# Shaping a minibinder against a Minwuia protein

The starting design was a 65-residue helical minibinder, set against a carboxymuconolactone decarboxylase family protein from an unclassified Minwuia. All the structures and outcomes described here came from model predictions, and none from experiment.

Target sequence: MTRFQLHTQETAPEDGRELLEKAEKSYGFVPNLIAGMVEAPATTEAYMALSRAVMKMSFTPEERHVVWFTINAYHDCTYCMAGHTRIANAEKIPQDVIEAARTNSPFADDRLNVLRAFTQKMVVQRGWVKDADLDHFMAAGFTKRNVIEIVGVIAHKVISNYTNHLVGTPLDPHSEQHAWTRPPSLAAE

Starting binder sequence: MKFSAGLSEEEKREVERYILSFLIYWKQDNEEEVEEFIRFIRKRYPSLTEEEVREAIRELLEERR

The predicted pose of the binder on its target:
Amino acid sequence: MTRFQLHTQETAPEDGRELLEKAEKSYGFVPNLIAGMVEAPATTEAYMALSRAVMKMSFTPEERHVVWFTINAYHDCTYCMAGHTRIANAEKIPQDVIEAARTNSPFADDRLNVLRAFTQKMVVQRGWVKDADLDHFMAAGFTKRNVIEIVGVIAHKVISNYTNHLVGTPLDPHSEQHAWTRPPSLAAE
Amino acid sequence: MKFSAGLSEEEKREVERYILSFLIYWKQDNEEEVEEFIRFIRKRYPSLTEEEVREAIRELLEERR
Repeated sequence: MTRFQLHTQETAPEDGRELLEKAEKSYGFVPNLIAGMVEAPATTEAYMALSRAVMKMSFTPEERHVVWFTINAYHDCTYCMAGHTRIANAEKIPQDVIEAARTNSPFADDRLNVLRAFTQKMVVQRGWVKDADLDHFMAAGFTKRNVIEIVGVIAHKVISNYTNHLVGTPLDPHSEQHAWTRPPSLAAE
Repeated sequence: MKFSAGLSEEEKREVERYILSFLIYWKQDNEEEVEEFIRFIRKRYPSLTEEEVREAIRELLEERR
């Protein structure tokens, strides 16, 4: 027996049913992440609001995906890595960017390497970065707004990454071809 | 996608990515959100007109069926 379930309209808490409907309307299906998360409707609502907020940030689509991939990969969230690969393809993110993010290998655009390194430091150190880290990040052309935006993206993915760890969320059928294993360079020692 | 002169080919690809993001994450059947997205993208690419953005949205929506 599992401690958590993927909810349906019949099993969901009352205020979770509307959220399942919204997800199906938005995505054309109910993502397994949402089906599990609606055990807590308020958390699900917050997650959906953060998803929309991230789309309004000043990052370009490529940069936004690099930040997402960096956090998901650090948290070892196979569900999110597969799902975000599908979404990145739907947004026509260049394949070399997707592959570098998934494999933790260098990007051709050095600004993306700087972005990944800073994002990872923010996650690993729980926001405790040094002034030199901020200087390096902004010297690459990023802004103070981008620094605070990364905090928002971290919050967004903590909700989904931790939920997926607890639920054991299976991949959606649409994402199965994008299954991912954490590269050895990111494995904790 | 067709835009007025003033965008490089790379900028046109980036605009396309923004519109694809809009179609995935925003409520495109909500006129207030469409207007917000138009303001968002025009702030980044001031040479785009509202009509050009709306046409690009329609074109990409049709391609995605």

The binder's first helix lay across the target. Binder R17 packed on target P61 and P94, formed a salt bridge with E62 and hydrogen-bonded to the backbone of K92. Nearby, binder E16, L20, S21 and I24 met target E91 or K92. Binder Y25 and the loop residue W26 rested on target M55, while E33 and E36 in the binder's second helix paired with target R52 and K56.

Each variant was made from, and compared with, the best design so far, called the parent sequence.

## The first helix and the adjoining loop

Within the binder, E16K and R17Y together sharply decreased the predicted affinity for the target. The variant could not be placed reliably, so its contacts were unknown. In the parent sequence, binder E16 had paired with target K92, and lysine would bring a like charge there. Tyrosine could not reproduce the salt bridge from binder R17 to target E62. Either edit might have been responsible.

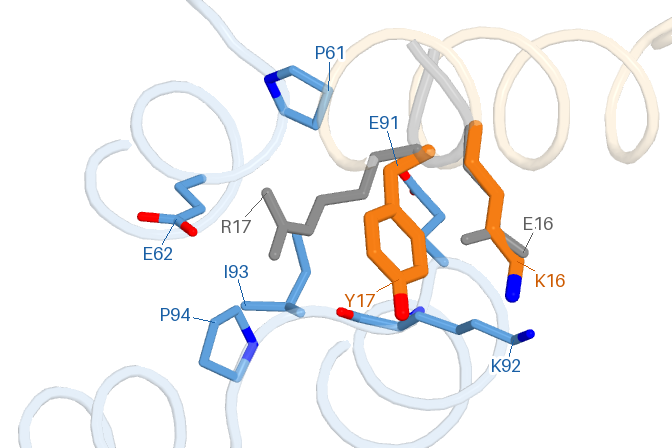
Binder E16K and R17Y are laid onto the parent's pose near target P61, E62 and K92, with old side chains gray, new ones orange and target residues blue. The close-ups each come from a single predicted structure, whose polar contacts are dashed; the discussion ignores those that don't recur across predictions.

When W26F and K27D were made in the binder's loop, predicted binding went up. Binder F26 kept the tryptophan's packing on target M55 and K56 and added R52, suggesting that the smaller ring fitted this surface more closely. Binder K27 had sat near the like-charged target R52, whereas D27 formed a salt bridge with target K25. Both edits made chemical sense, though their contributions could not be separated, and both entered the parent sequence.

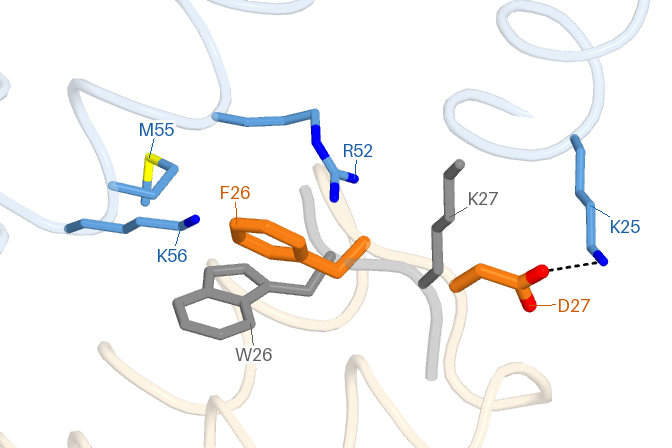
Binder W26F and K27D are shown with target K25, R52, M55 and K56.

## The surface around target M55 to P61

The variant carrying E36D and R44E was predicted to bind far worse. Binder E36 had formed a salt bridge with target K56, and in this parent R44 hydrogen-bonded to the backbone of target M57. Neither replacement held a steady contact. Aspartate probably lacked the reach of glutamate, while a glutamate at 44 could not donate a hydrogen bond to a backbone carbonyl.

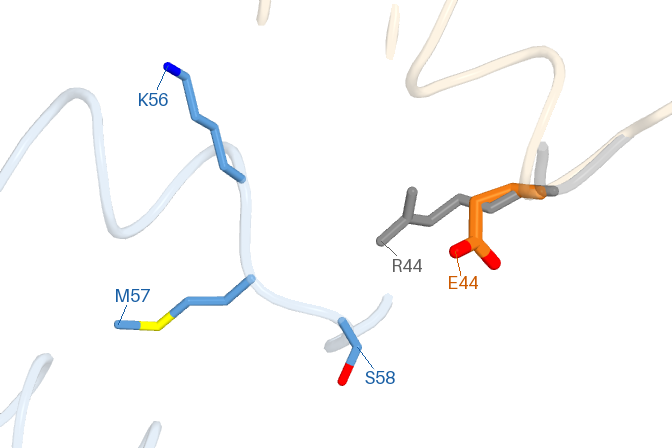
Binder R44E is shown beside target K56, M57 and S58.

The predicted affinity with I24F and F26W trailed that of the parent sequence. Binder I24 had packed on target Y27 and E91, and phenylalanine kept Y27 but traded E91 for I87. Restoring tryptophan at 26 gave up the packing on target R52. Larger side chains had shifted the contacts without an evident gain in fit.

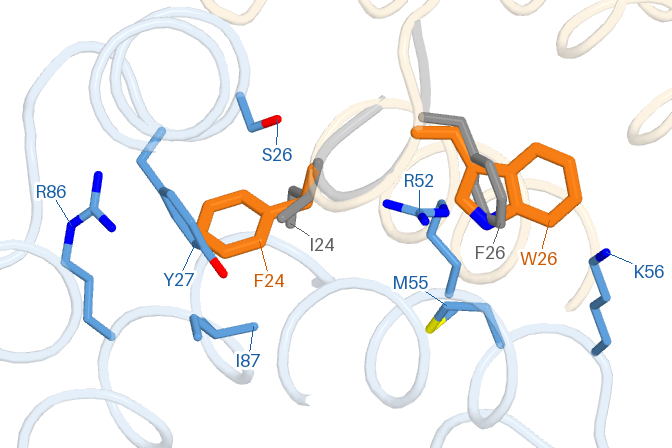
Binder I24F and F26W are shown with target Y27, R52, M55, K56 and I87.

Y18W with R44L rendered the binder less sticky toward the target in the prediction. Binder W18 spread beyond the tyrosine's contact with target P61 onto F59 and T60, and binder E10 no longer sat close to the like-charged target E62. Leucine at 44, however, lost the hydrogen bond to the target M57 backbone. That loss may have outweighed any benefit from the broader ring.

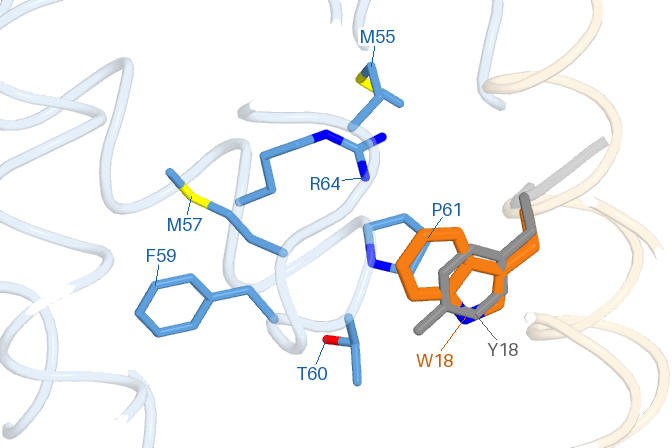
Binder Y18W is shown against target F59, T60 and P61.

## Binder positions 17 and 44 and their surroundings

Predicted affinity for the variant with R17F and R44T fell steeply. No trustworthy bound arrangement emerged. Phenylalanine could offer neither a charge for target E62 nor a hydrogen bond for the K92 backbone, and threonine was probably too short to reach the target M57 backbone as binder R44 had.

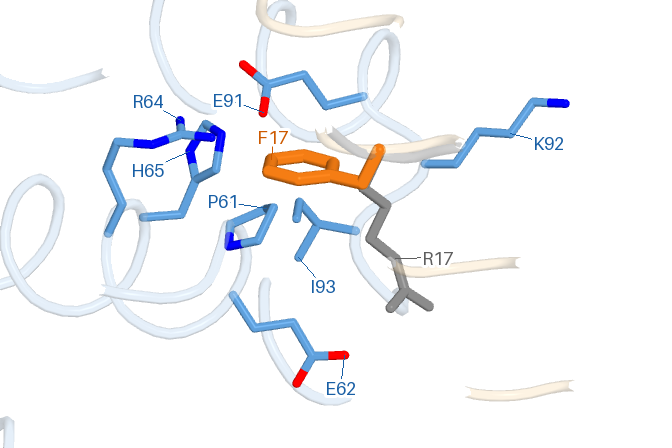
Binder R17F is laid onto the parent's pose near target P61, E62 and K92.

Within the first helix, R17E and S21D greatly decreased the computed affinity. Again the binder's position was uncertain. Binder R17 had paired with target E62, and S21 had hydrogen-bonded to target R64 and E91. The edits would put negative charges near both target glutamates, so repulsion was a plausible cause.

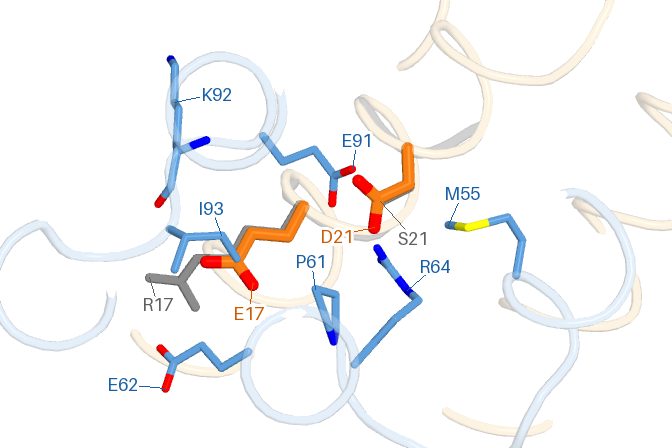
Binder R17E and S21D are laid onto the parent's pose near target E62, R64 and E91.

When R17Q and E63Q were made, predicted binding stayed about where it was. Binder Q17 lost the salt bridge to target E62 and the packing on P94, but retained P61 and the hydrogen bond to the K92 backbone. Binder residue 63 only grazed target K92 in either form. Elsewhere, binder Y18 gained a hydrogen bond to the target F59 backbone, E14 left target T60, and E10 moved away from target E62. The result suggested that a flexible hydrogen-bond donor at 17 mattered more than the charge itself. The parent sequence was retained.

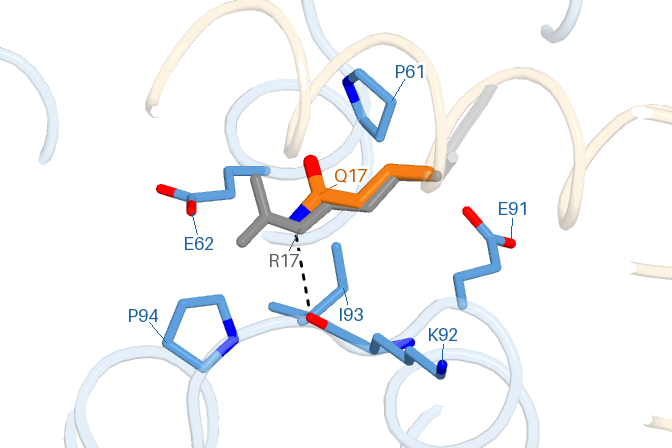
Binder R17Q is shown with target P61, E62, K92 and P94.

The E14I and R44N variant was predicted to bind much more weakly. Binder E14 had packed on target T60 and R44 had reached the M57 backbone, but neither new residue kept a lasting contact. Binder E10 also lost its proximity to target E62. Asparagine can donate hydrogen bonds, so its lack of contact hinted that length also mattered at 44.

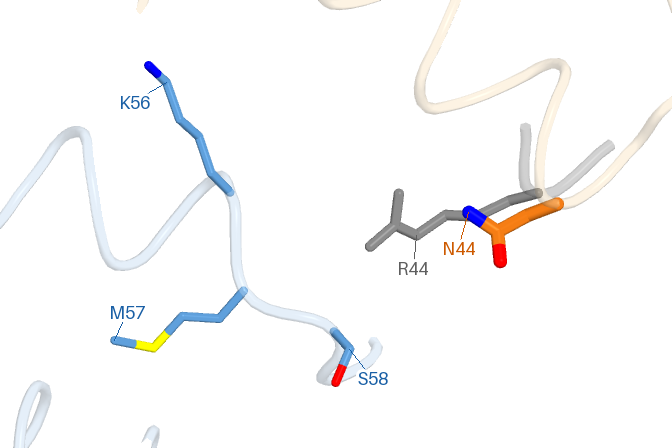
Binder R44N is shown beside target K56, M57 and S58.

The computed affinity with D29G and R44E fell far behind that of the parent sequence. Glycine removed a salt bridge between binder D29 and target K25, and the bridge from binder D27 to that lysine disappeared too. Binder E44 again lost hold of the target backbone. Every replacement of R44 had accompanied a decline, although each came with a second edit.

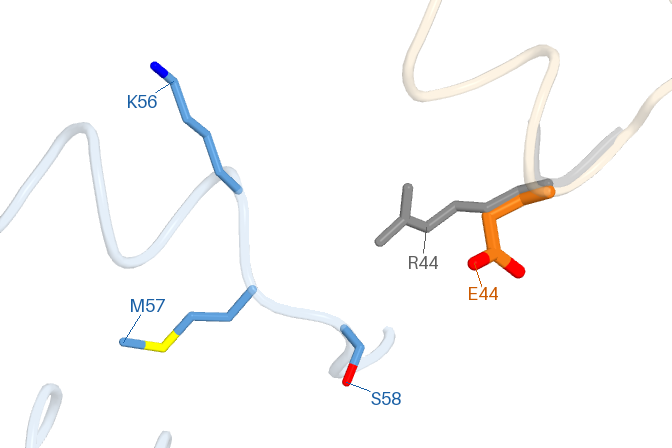
Binder R44E, here from the variant with D29G, is shown near target K56, M57 and S58.

R17W with D27E left the binder far less sticky in the prediction. The complex was too uncertain to show whether binder E27 preserved the aspartate's salt bridge to target K25. Since D27E kept the charge, suspicion fell more on the bulky ring replacing R17 beside target P61 and P94, as with the earlier aromatic edits there.

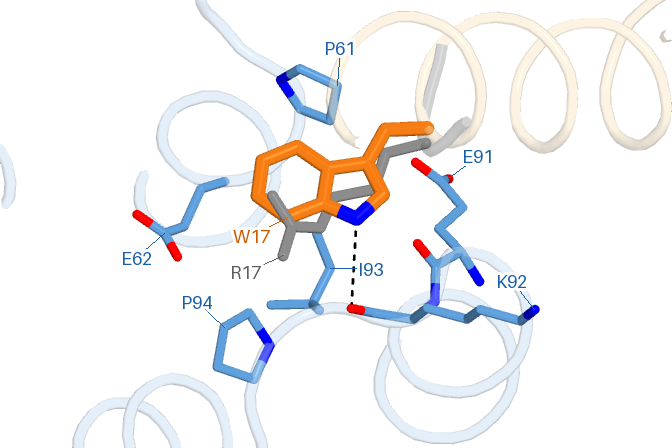
Binder R17W is laid onto the parent's pose among target P61, E62, K92 and P94.

## Binder positions 18 to 28

Predicted affinity for the Y18F and Y25E variant went up. Binder F18 packed on target P61 just as tyrosine had. Binder Y25 had been resting on target S51, M55 and W68. Glutamate kept S51 and M55, gave up W68, added packing on Y27 and R52, and hydrogen-bonded to Y27. A carboxylate plausibly suited this spot between a tyrosine hydroxyl and an arginine, although neither edit was tested alone. Binder R44 also shifted its backbone hydrogen bond from target M57 to S58, and binder E10 drew away from target E62. This variant became the parent sequence.

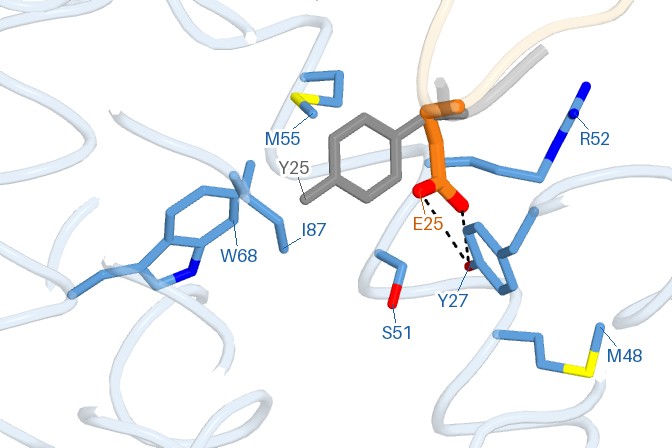
Binder Y25E is shown with target Y27, S51, R52, M55 and W68.

Within this new parent, F18Y and F26W sharply decreased the predicted affinity. Binder Y18 still packed on target P61, but W26 once more lacked the contact with R52. Binder E25 lost its hold on target Y27 and S51 and came near the like-charged E91, against which binder S21 now packed. One reading was that the larger ring at 26 displaced its neighbor, though the added hydroxyl at 18 could have contributed.

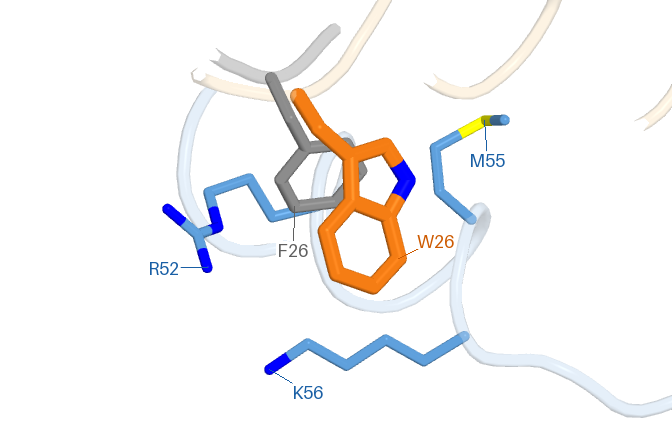
Binder F26W is shown against target R52, M55 and K56.

When S21G and Q28P were made, predicted binding rose. Binder G21 gave up the serine's hydrogen bonds to target R64 and E91 and only brushed M55 and E91. Neither glutamine nor proline at binder position 28 held a steady target contact, while binder R17 gained packing on target K92. These contacts did not readily explain the gain. Glycine may have let the helix settle closer, or proline may have stiffened the loop. Both edits were carried forward.

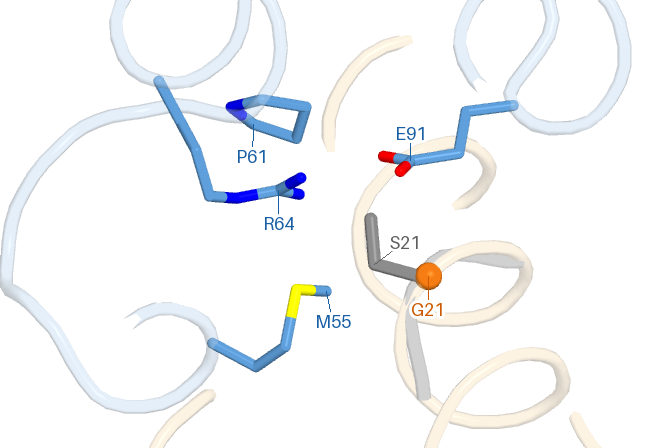
Binder S21G is shown near target M55, P61, R64 and E91.

The I24K and F26G variant was predicted to bind far worse, and no dependable binding geometry was found. Binder I24 had packed on target E91, and lysine's opposite charge was evidently no guarantee of a useful pairing. Glycine removed the whole ring that had covered target R52, M55 and K56, which seemed the likelier cause.

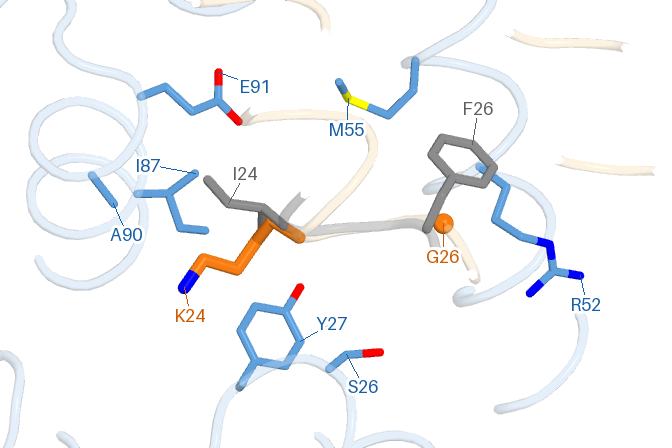
Binder I24K and F26G are laid onto the parent's pose near target R52, M55 and E91.

## What the target asked of a binder

The best design carried Y18F, S21G, Y25E, W26F, K27D and Q28P. It was predicted to bind far better than the starting design, and its interface was modelled with confidence.

Final binder sequence: MKFSAGLSEEEKREVERFILGFLIEFDPDNEEEVEEFIRFIRKRYPSLTEEEVREAIRELLEERR

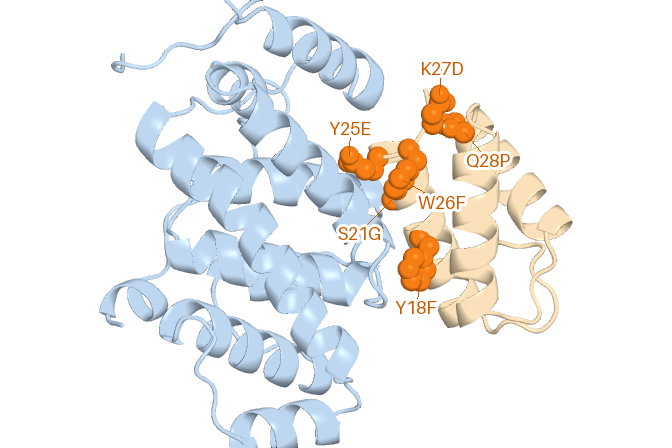
The final complex is shown with the target pale blue, the binder pale orange and the side chains that differ from the start as orange spheres.

Because edits came in pairs, preferences at single positions remained inferences. The predictions favored long hydrogen-bond donors that could reach the target backbone: arginine at binder 17, with glutamine tolerated, and arginine at 44. They favored phenylalanine at binder 18 on target P61 and at 26 across target R52, M55 and K56, with glutamate at 25 beside target Y27.

Around these, the favored design kept binder L20 and I24 on target E91, and binder E16, E33 and E36 opposite target K92, R52 and K56. It had glycine at 21, aspartate at 27 and proline at 28. The predictions argued against aromatic or acidic residues at binder 17, shorter side chains at 44, tryptophan or glycine at 26, and edits that broke the salt bridges to the target's lysines.